Mutating a Minibinder Against a DUF4382 Protein

The target is a DUF4382 domain-containing protein from the Bacteroidota/Chlorobiota group. Its site is a stretch of beta strands and neighbouring loops, mixing valines and threonines with charged side chains. The binder has 63 residues, forming two helices joined by a loop.

Target sequence: MSTMQRLLRYAGSGLLALALASCAEETGPETTVVNAKVDGVLFTSQVVTNLHATSSLRFTAVQAATSDTIVIDMPKIQGTGSLVIGGKGGVVAEYRAPGKYFTSIDTLNSVQGSVELSQFDDKGAVGIFTFQAYQNKDANGEIVVVNEGSFSIKF

Starting binder: SEEELRSEERYLAELEAALRQVERKNAGVKGGEALAEYLSVRRSIKRAIRRQRRYVRRLRRAL

This is the structural model for those sequences.
Amino acid sequence: MSTMQRLLRYAGSGLLALALASCAEETGPETTVVNAKVDGVLFTSQVVTNLHATSSLRFTAVQAATSDTIVIDMPKIQGTGSLVIGGKGGVVAEYRAPGKYFTSIDTLNSVQGSVELSQFDDKGAVGIFTFQAYQNKDANGEIVVVNEGSFSIKF
Amino acid sequence: SEEELRSEERYLAELEAALRQVERKNAGVKGGEALAEYLSVRRSIKRAIRRQRRYVRRLRRAL
């Protein structure tokens, strides 16, 4: 494989990346949706409230049919990229269902998951997430696992 | 604790905002299926709000 052949293959990938970058720069989310799997069960919500500022976002996604709720609170966003849920970074995730409250906060300040932001600007927020959370902040208590999370939120 | 109460009050406020969002998006909705779906969703969120209000009241009394 010569340097010219690697460049030609990269050029194909670069065209795809450029097209995605162009769309992201001129448009924000057209609609608002949050999807996930909660212990393997599909969660979907188009009833999403948010509180955002230049460097922070809290969204609350209510699944209308059940009122089950996912919250992600990101108090310090420094551009696109990865944020740790749990630990000392301040990002908190919650899951709520009738009679149940789960939070990523525990007494050990352990890493519980992550958010990967692909857009955060005046038009909206887009990203993916995964986390685990505990009832009563007890790492030995009942656990919920939220996988395959995605959000697209129009501001 | 007071932190727990503040967190539960915030959640209640977020549910109330969710209800208002649903009501705004469905203002003037007519037709059997669309109306039935709207009323079902509204009932679900209202039930969640009632449960949360009860829980917040219990927490306040415990302080």

Every structure and binding outcome here comes from a computer prediction, not a measurement. Each mutant is built from and compared with the incumbent, the best design so far. Substitutions are always in the binder.

1. Problem: Ile45, in the second helix, hydrogen-bonds through its backbone to target Ser67. Would you expect Ile45→Leu to help the binder engage the target? Solution: No, it is predicted to hinder engagement, and the starting design stays. Leu45 only grazes target Val62 and Ser67, and the hydrogen bond is gone. Moving the side chain's branch point may seat the helix differently in this design.

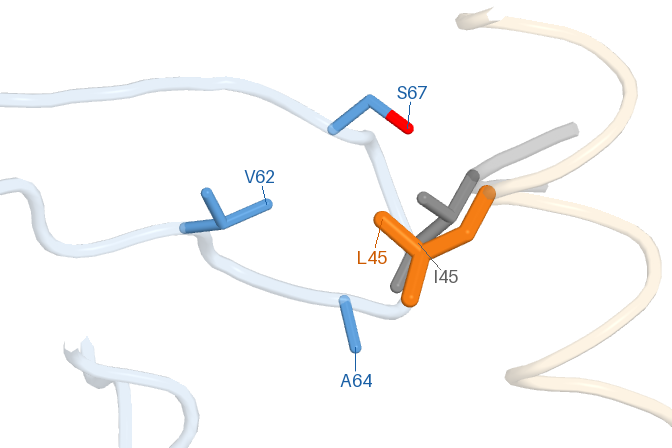
Ile45→Leu near target Val62, Ala64 and Ser67, with the old side chain gray, the new one orange and target residues blue. These views use one predicted model apiece and draw its polar contacts as dashes; the text counts only contacts that most of the models share.

2. Problem: In the first helix, Ser7 brushes target Glu94 and Arg96, Glu8 forms a salt bridge with Arg96, and Lys25 hydrogen-bonds to the backbone of target Gln46. Evaluate the combined effect of Ser7→Thr, Glu8→Leu and Lys25→Ala on affinity. Solution: Predicted affinity falls sharply, with no reliable binding geometry, so all three are dropped. Leucine and alanine cannot reproduce those polar contacts, but no single substitution can be blamed.

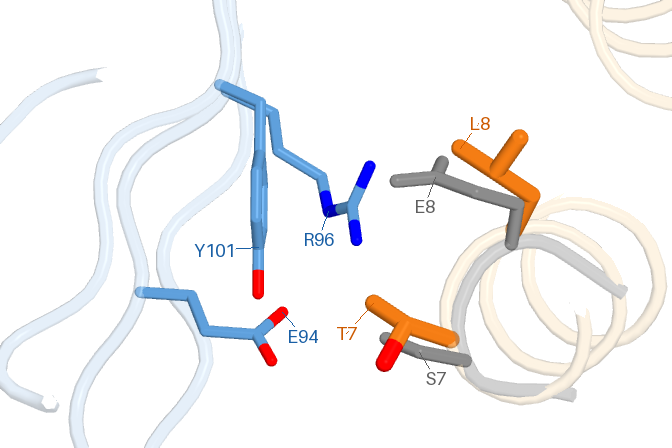
Glu8→Leu and Ser7→Thr, overlaid on the incumbent's pose near target Glu94, Arg96 and Tyr101.

3. Problem: Glu14, in the first helix, forms a salt bridge with target Arg58 and lies against target Thr60, hydrogen-bonding to it. Which better describes the Glu14→Trp mutant: a stronger binder than the incumbent, or a weaker one? Solution: A much weaker one, by prediction, and it is discarded. The model cannot place it confidently. Tryptophan gives up the negative charge, and its large ring may fit poorly here.

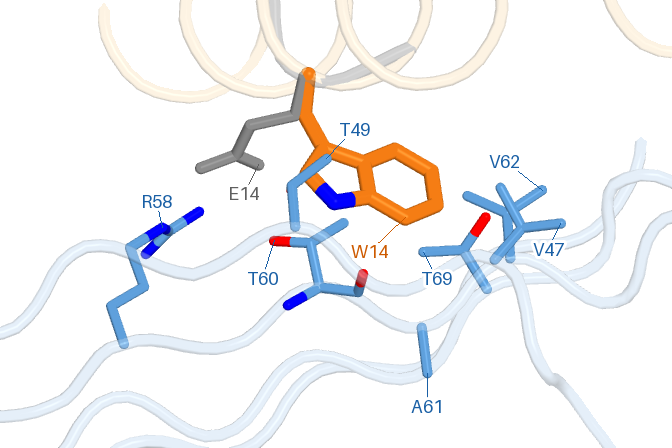
Glu14→Trp, overlaid on the incumbent's pose near target Arg58, Thr60 and Val62.

4. Problem: Tyr55, late in the second helix, has no lasting contact with the target. Does Tyr55→Leu make the binder weaker? Solution: No, it is predicted to be stronger, and this mutant becomes the incumbent. Leu55 also stays clear of the target, while binder Ser44 loses a hydrogen bond to the backbone of target Ala64. The contacts do not explain the gain, though leucine's preference for helices might contribute.

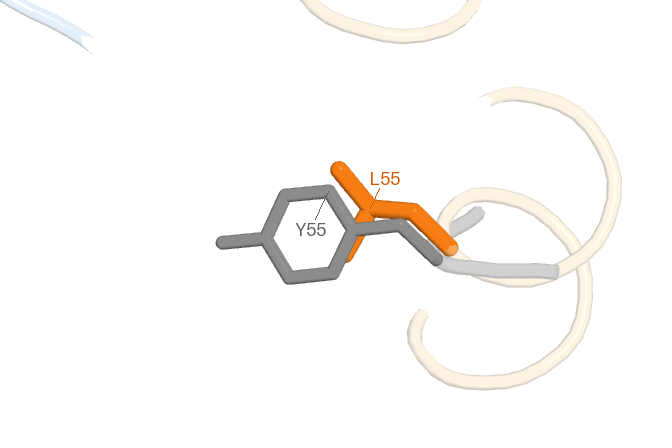
Tyr55→Leu, with no target residue close enough to draw.

5. Problem: Glu14 still pairs with target Arg58 and hydrogen-bonds to target Thr60. In which direction does Glu14→Phe push binding? Solution: Steeply downward in the prediction, with no trustworthy placement, so the incumbent stands. Like tryptophan, phenylalanine can make neither the salt bridge nor the hydrogen bond, and in this setting its ring apparently does not compensate.

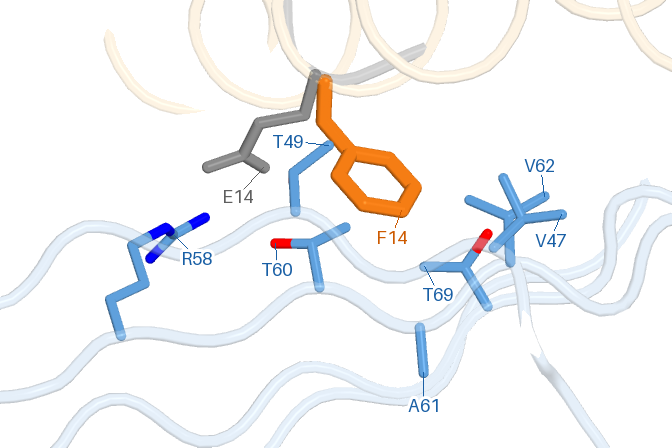
Glu14→Phe, overlaid on the incumbent's pose near target Arg58, Thr60 and Val62.

6. Problem: Ser44, in the second helix, hydrogen-bonds to the backbone of target Ala65, and to target Ser67 through both side chain and backbone. Would you expect Ser44→Asn to help engagement? Solution: No, predicted engagement seems unaffected, and serine stays. Asn44 keeps the Ala65 bond and its own backbone bond to Ser67, but the side-chain bond to Ser67 disappears, as does binder Ile45's bond to that residue. These lost bonds appear to matter little here.

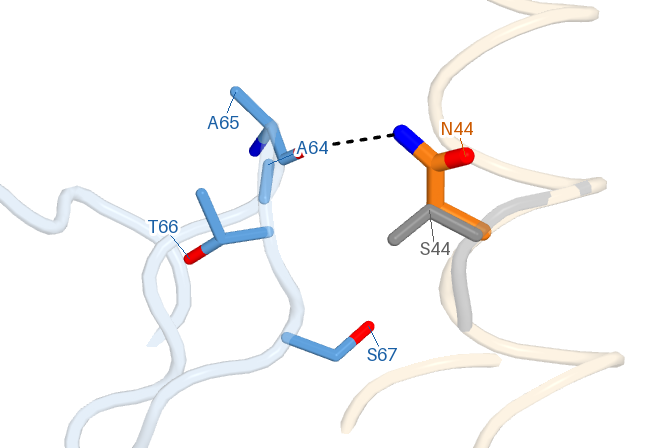
Ser44→Asn beside target Ala64, Ala65, Thr66 and Ser67.

7. Problem: Ala48, in the second helix, lightly touches target Ser67. Evaluate the effect of Ala48→Gly on affinity. Solution: Predicted affinity increases, and Gly48 is carried forward. It still only skims Ser67, but the first helix's contacts change. Binder Ser7 gains backbone and side-chain hydrogen bonds to target Arg96, and binder Arg10 leaves its resting place against target Arg58 and nears the similarly charged Arg96. Binder Glu8 loses its salt bridge, and binder Tyr11 its hydrogen bond to target Thr69. Glycine usually destabilizes helices, but removing the methyl group may let this binder settle differently.

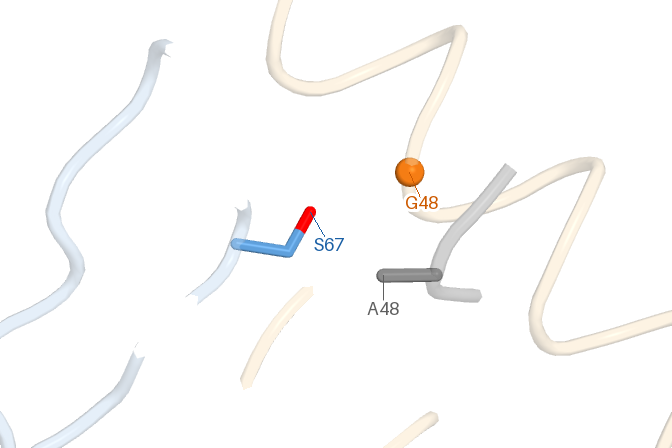
Ala48→Gly beside target Ser67.

8. Problem: Arg51, in the second helix, rests against Pro98 in a target loop. Which better describes the Arg51→Phe mutant: stronger than the incumbent, or weaker? Solution: Far weaker, as modelled, with no dependable bound arrangement, so arginine stays. Aromatic rings often stack well with proline, but this spot may need arginine's flexible reach or its charge.

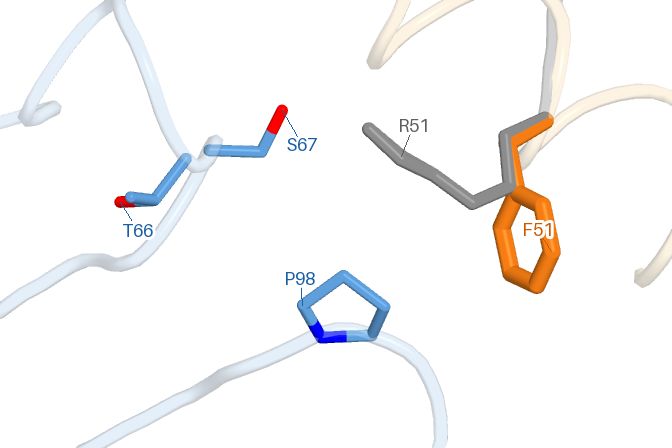
Arg51→Phe, overlaid on the incumbent's pose near target Thr66, Ser67 and Pro98.

9. Problem: Lys30, in the binder's connecting loop, makes no persistent target contact. Does Lys30→Arg make the binder weaker? Solution: No, predicted binding is essentially unchanged, and the incumbent remains. Arg30 likewise stays off the target. Trading one long, positive side chain for another away from the interface probably alters little.

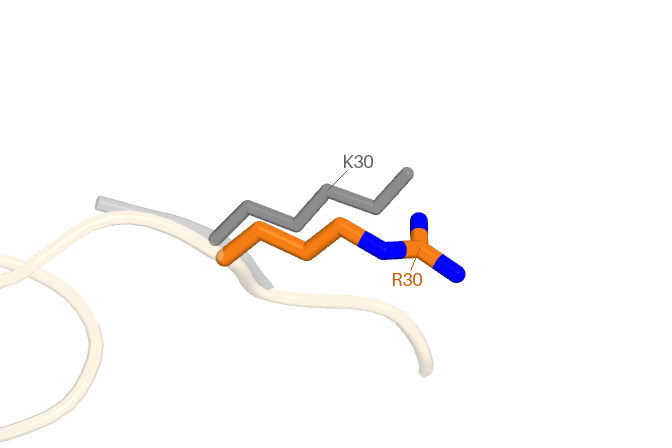
Lys30→Arg, with no target residue within drawing range.

10. Problem: In the current incumbent, Ser44 simply lies against target Ala64. In which direction does Ser44→Leu push binding? Solution: Nowhere much; predicted binding stays put, and serine is retained. Leu44 contacts both Ala64 and Ala65, a reasonable nonpolar match that brings no clear benefit. Together with the asparagine result, this suggests a tolerant position.

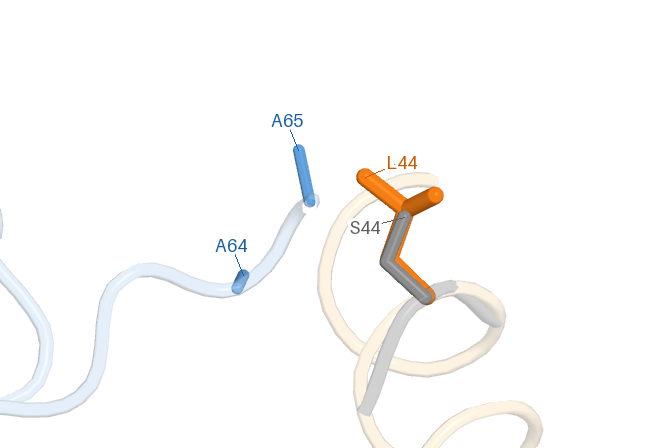
Ser44→Leu beside target Ala64 and Ala65.

11. Problem: Leu15, in the first helix, nestles against target Val62 and Ser67. Would you expect Leu15→Tyr to help engagement? Solution: No, it is predicted to hinder engagement severely and is rejected. No convincing complex emerges. Leucine seems well matched to this space, where a longer, rigid ring with a polar tip may not fit.

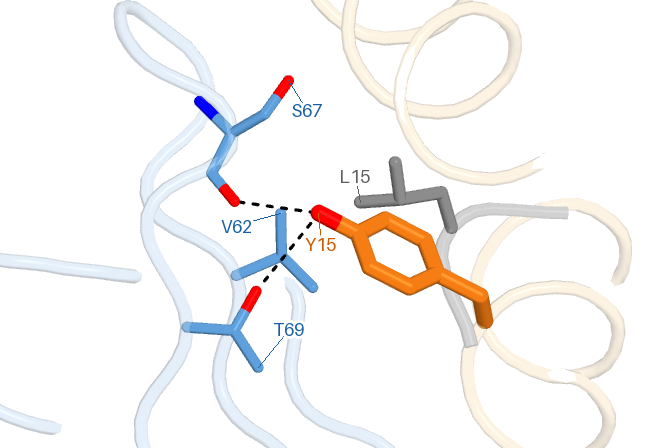
Leu15→Tyr near target Val62, Ser67 and Thr69.

12. Problem: Arg10 hydrogen-bonds to target Tyr101 and sits near the positive Arg96, Leu15 contacts target Val62 and Ser67, and Gly48 skims Ser67. Evaluate the joint effect of Arg10→Met, Leu15→Ala and Gly48→Glu on affinity. Solution: Computed affinity drops greatly, the binder's placement is uncertain, and none is kept. A lost hydrogen bond, a cavity at position 15 or crowding at 48 could each contribute; this mutant cannot separate them.

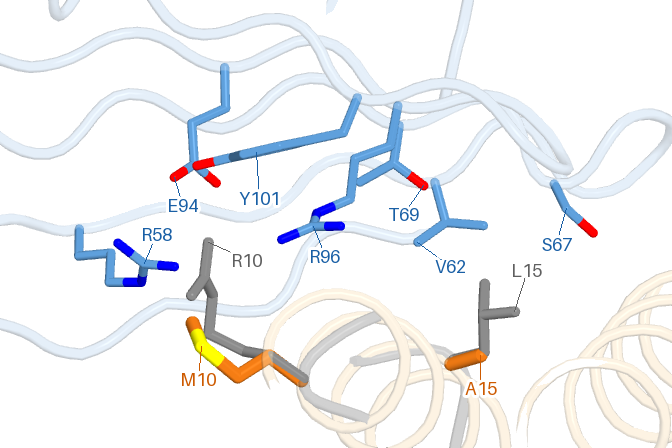
Arg10→Met and Leu15→Ala, overlaid on the incumbent's pose near target Val62, Ser67, Arg96 and Tyr101.

13. Problem: Along the first helix, Arg10 lies by target Arg96 and Tyr101, Ala18 sits against target Val62, and Lys25 grazes target Gln46. Which better describes the mutant with Arg10→Glu, Ala18→Ser and Lys25→Val: stronger or weaker? Solution: Much weaker in the prediction, so the incumbent holds. Glu10 forms a salt bridge with Arg96 but loses the Tyr101 hydrogen bond, Ser18 still meets Val62, and Val25 has no regular contact. Binder Arg51 gains a hydrogen bond to the backbone of target Thr66. These contacts do not explain the decline, but they show that a new salt bridge guarantees nothing.

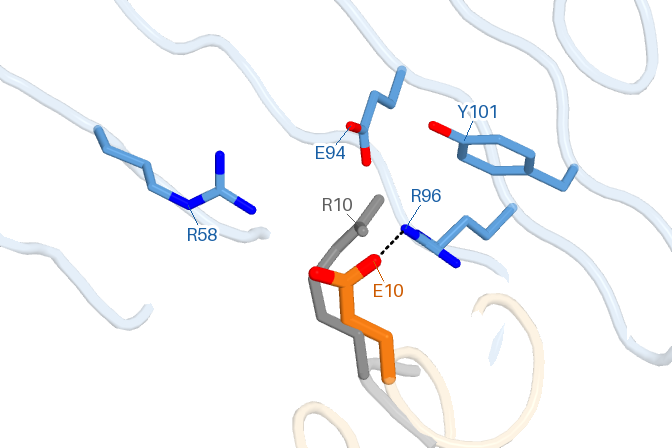
Arg10→Glu among target Arg58, Glu94, Arg96 and Tyr101.

14. Problem: Tyr11 hydrogen-bonds to the backbone of target Ser67 and leans on target Arg96 and Ala97, while Ala18 meets target Val62 and Arg51 meets target Pro98. Do Tyr11→Leu, Ala18→Val and Arg51→Tyr together make the binder weaker? Solution: Yes, far weaker by prediction, with no credible docking, and all are dropped. Leucine lacks tyrosine's hydroxyl, valine adds bulk, and a ring at 51 has already fared badly, but their shares are unknown.

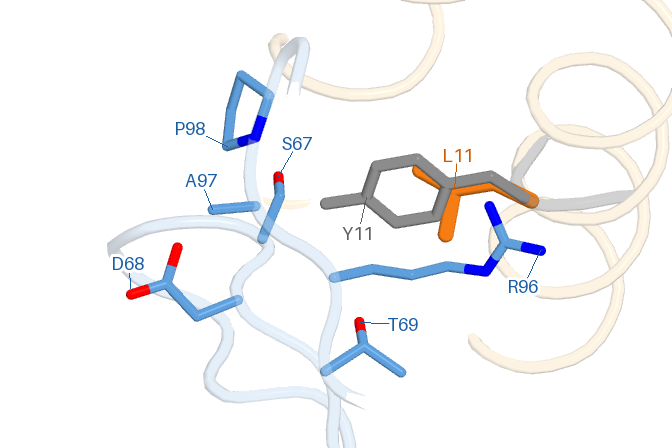
Tyr11→Leu, overlaid on the incumbent's pose near target Ser67, Arg96 and Ala97.

15. Problem: Arg47, in the second helix, just reaches target Ala65. In which direction does Arg47→Ile push binding? Solution: Neither way; predicted binding is about level, and arginine stays. Ile47 makes no consistent target contact, so the original light touch probably contributes little.

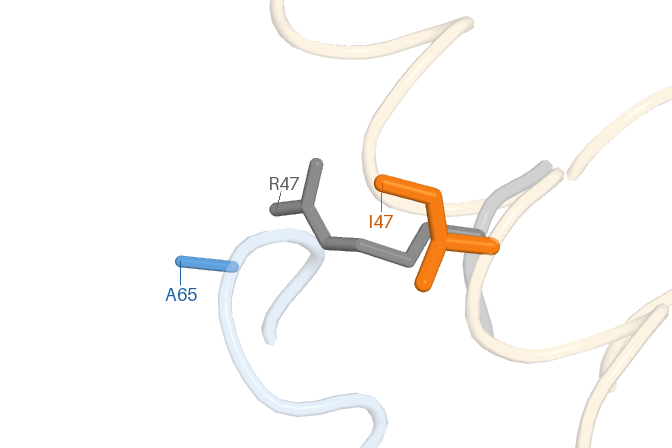
Arg47→Ile near target Ala65.

16. Problem: Glu14 now forms salt bridges with target Arg58 and Arg96, touches target Thr60 and lies near the similarly charged Glu94. Gln21, also in the first helix, hydrogen-bonds to the backbone of target Val48 and contacts Thr49, while Ile45 meets target Val47 and Ala64. Would you expect Glu14→Phe, Gln21→Glu and Ile45→Leu together to help engagement? Solution: Yes, they are predicted to help, and this mutant becomes the incumbent. Phe14 lies against Thr60, Val71 and Arg96, Glu21 keeps only Thr49, and Leu45 only Ala64. The ring may offset the lost salt bridges by covering nonpolar surface and removing repulsion from Glu94. Yet Phe14 and Leu45 each fared worse alone, before Gly48 arrived, so context evidently matters and no single substitution earns the credit.

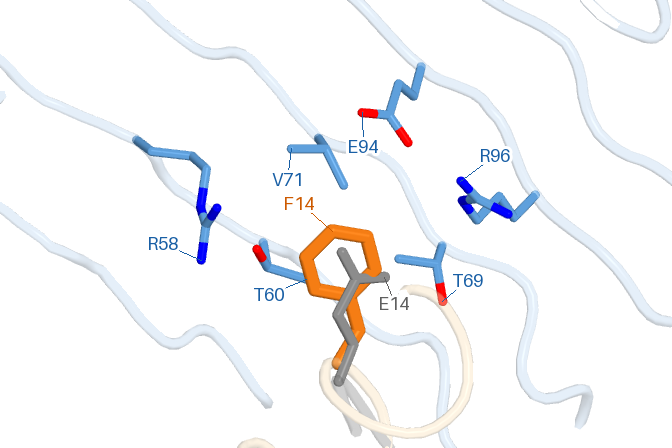
Glu14→Phe among target Arg58, Thr60, Val71, Glu94 and Arg96.

17. Problem: Glu37, early in the second helix, has no sustained target contact. Evaluate the effect of Glu37→Thr on affinity. Solution: Predicted affinity decreases steeply, the binding geometry becomes unreliable, and glutamate stays. The contacts offer no explanation. Threonine's branched side chain suits helices poorly and might unsettle the binder itself.

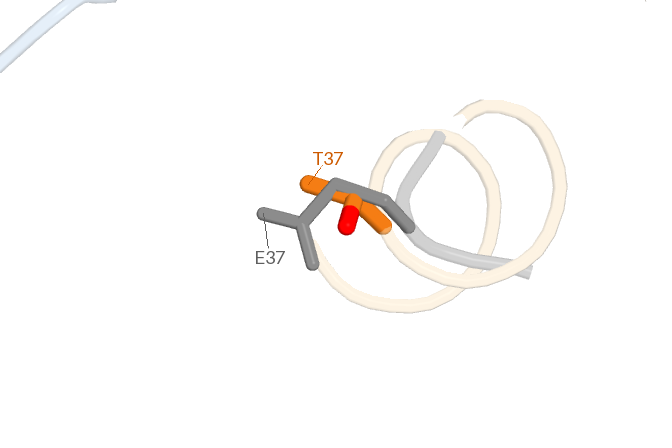
Glu37→Thr, overlaid on the incumbent's pose, with no target residue near enough to draw.

The best design carries Glu14→Phe, Gln21→Glu, Ile45→Leu, Ala48→Gly and Tyr55→Leu. It is predicted to bind far better than the starting design, with a confidently modelled interface.

Final binder: SEEELRSEERYLAFLEAALREVERKNAGVKGGEALAEYLSVRRSLKRGIRRQRRLVRRLRRAL

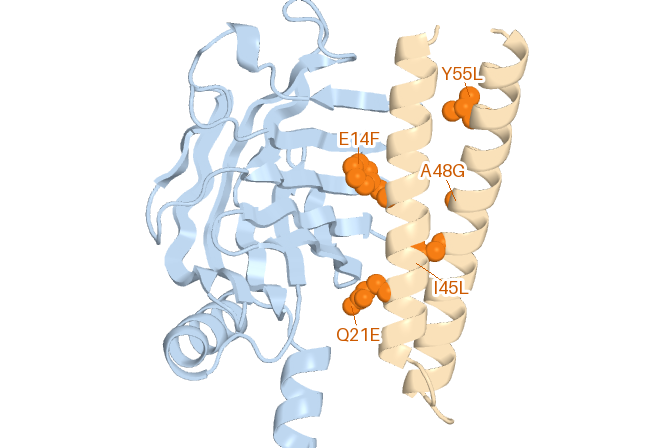
The whole final complex, with the target pale blue, the binder pale orange and side chains that differ from the start as orange spheres.

The predictions favor an interface carried mainly by the first helix. Binder Ser7 hydrogen-bonds to target Arg96, and Arg10 pairs with target Glu94 despite nearby positive charges. Tyr11 supplies a ring against target Arg96 and Ala97 and a hydrogen bond to the Ser67 backbone. Phe14 covers target Thr60, Val71 and Arg96, though it is favored only in a design that also has Glu21, Leu45 and Gly48. Medium or small nonpolar side chains suit the target's valines: Leu15 and Ala18 at Val62, and Val22 at Val47.

In the second helix, the predictions favor Leu45 against target Ala64 in the final combination, glycine at 48, flexible Arg51 against target Pro98, and leucine at 55. Positions 44 and 47, like 30 in the loop, tolerate the substitutions tried. The predictions argue against tyrosine at 15, a ring at 51 or on its own at 14, and threonine at 37, where even a residue off the interface matters.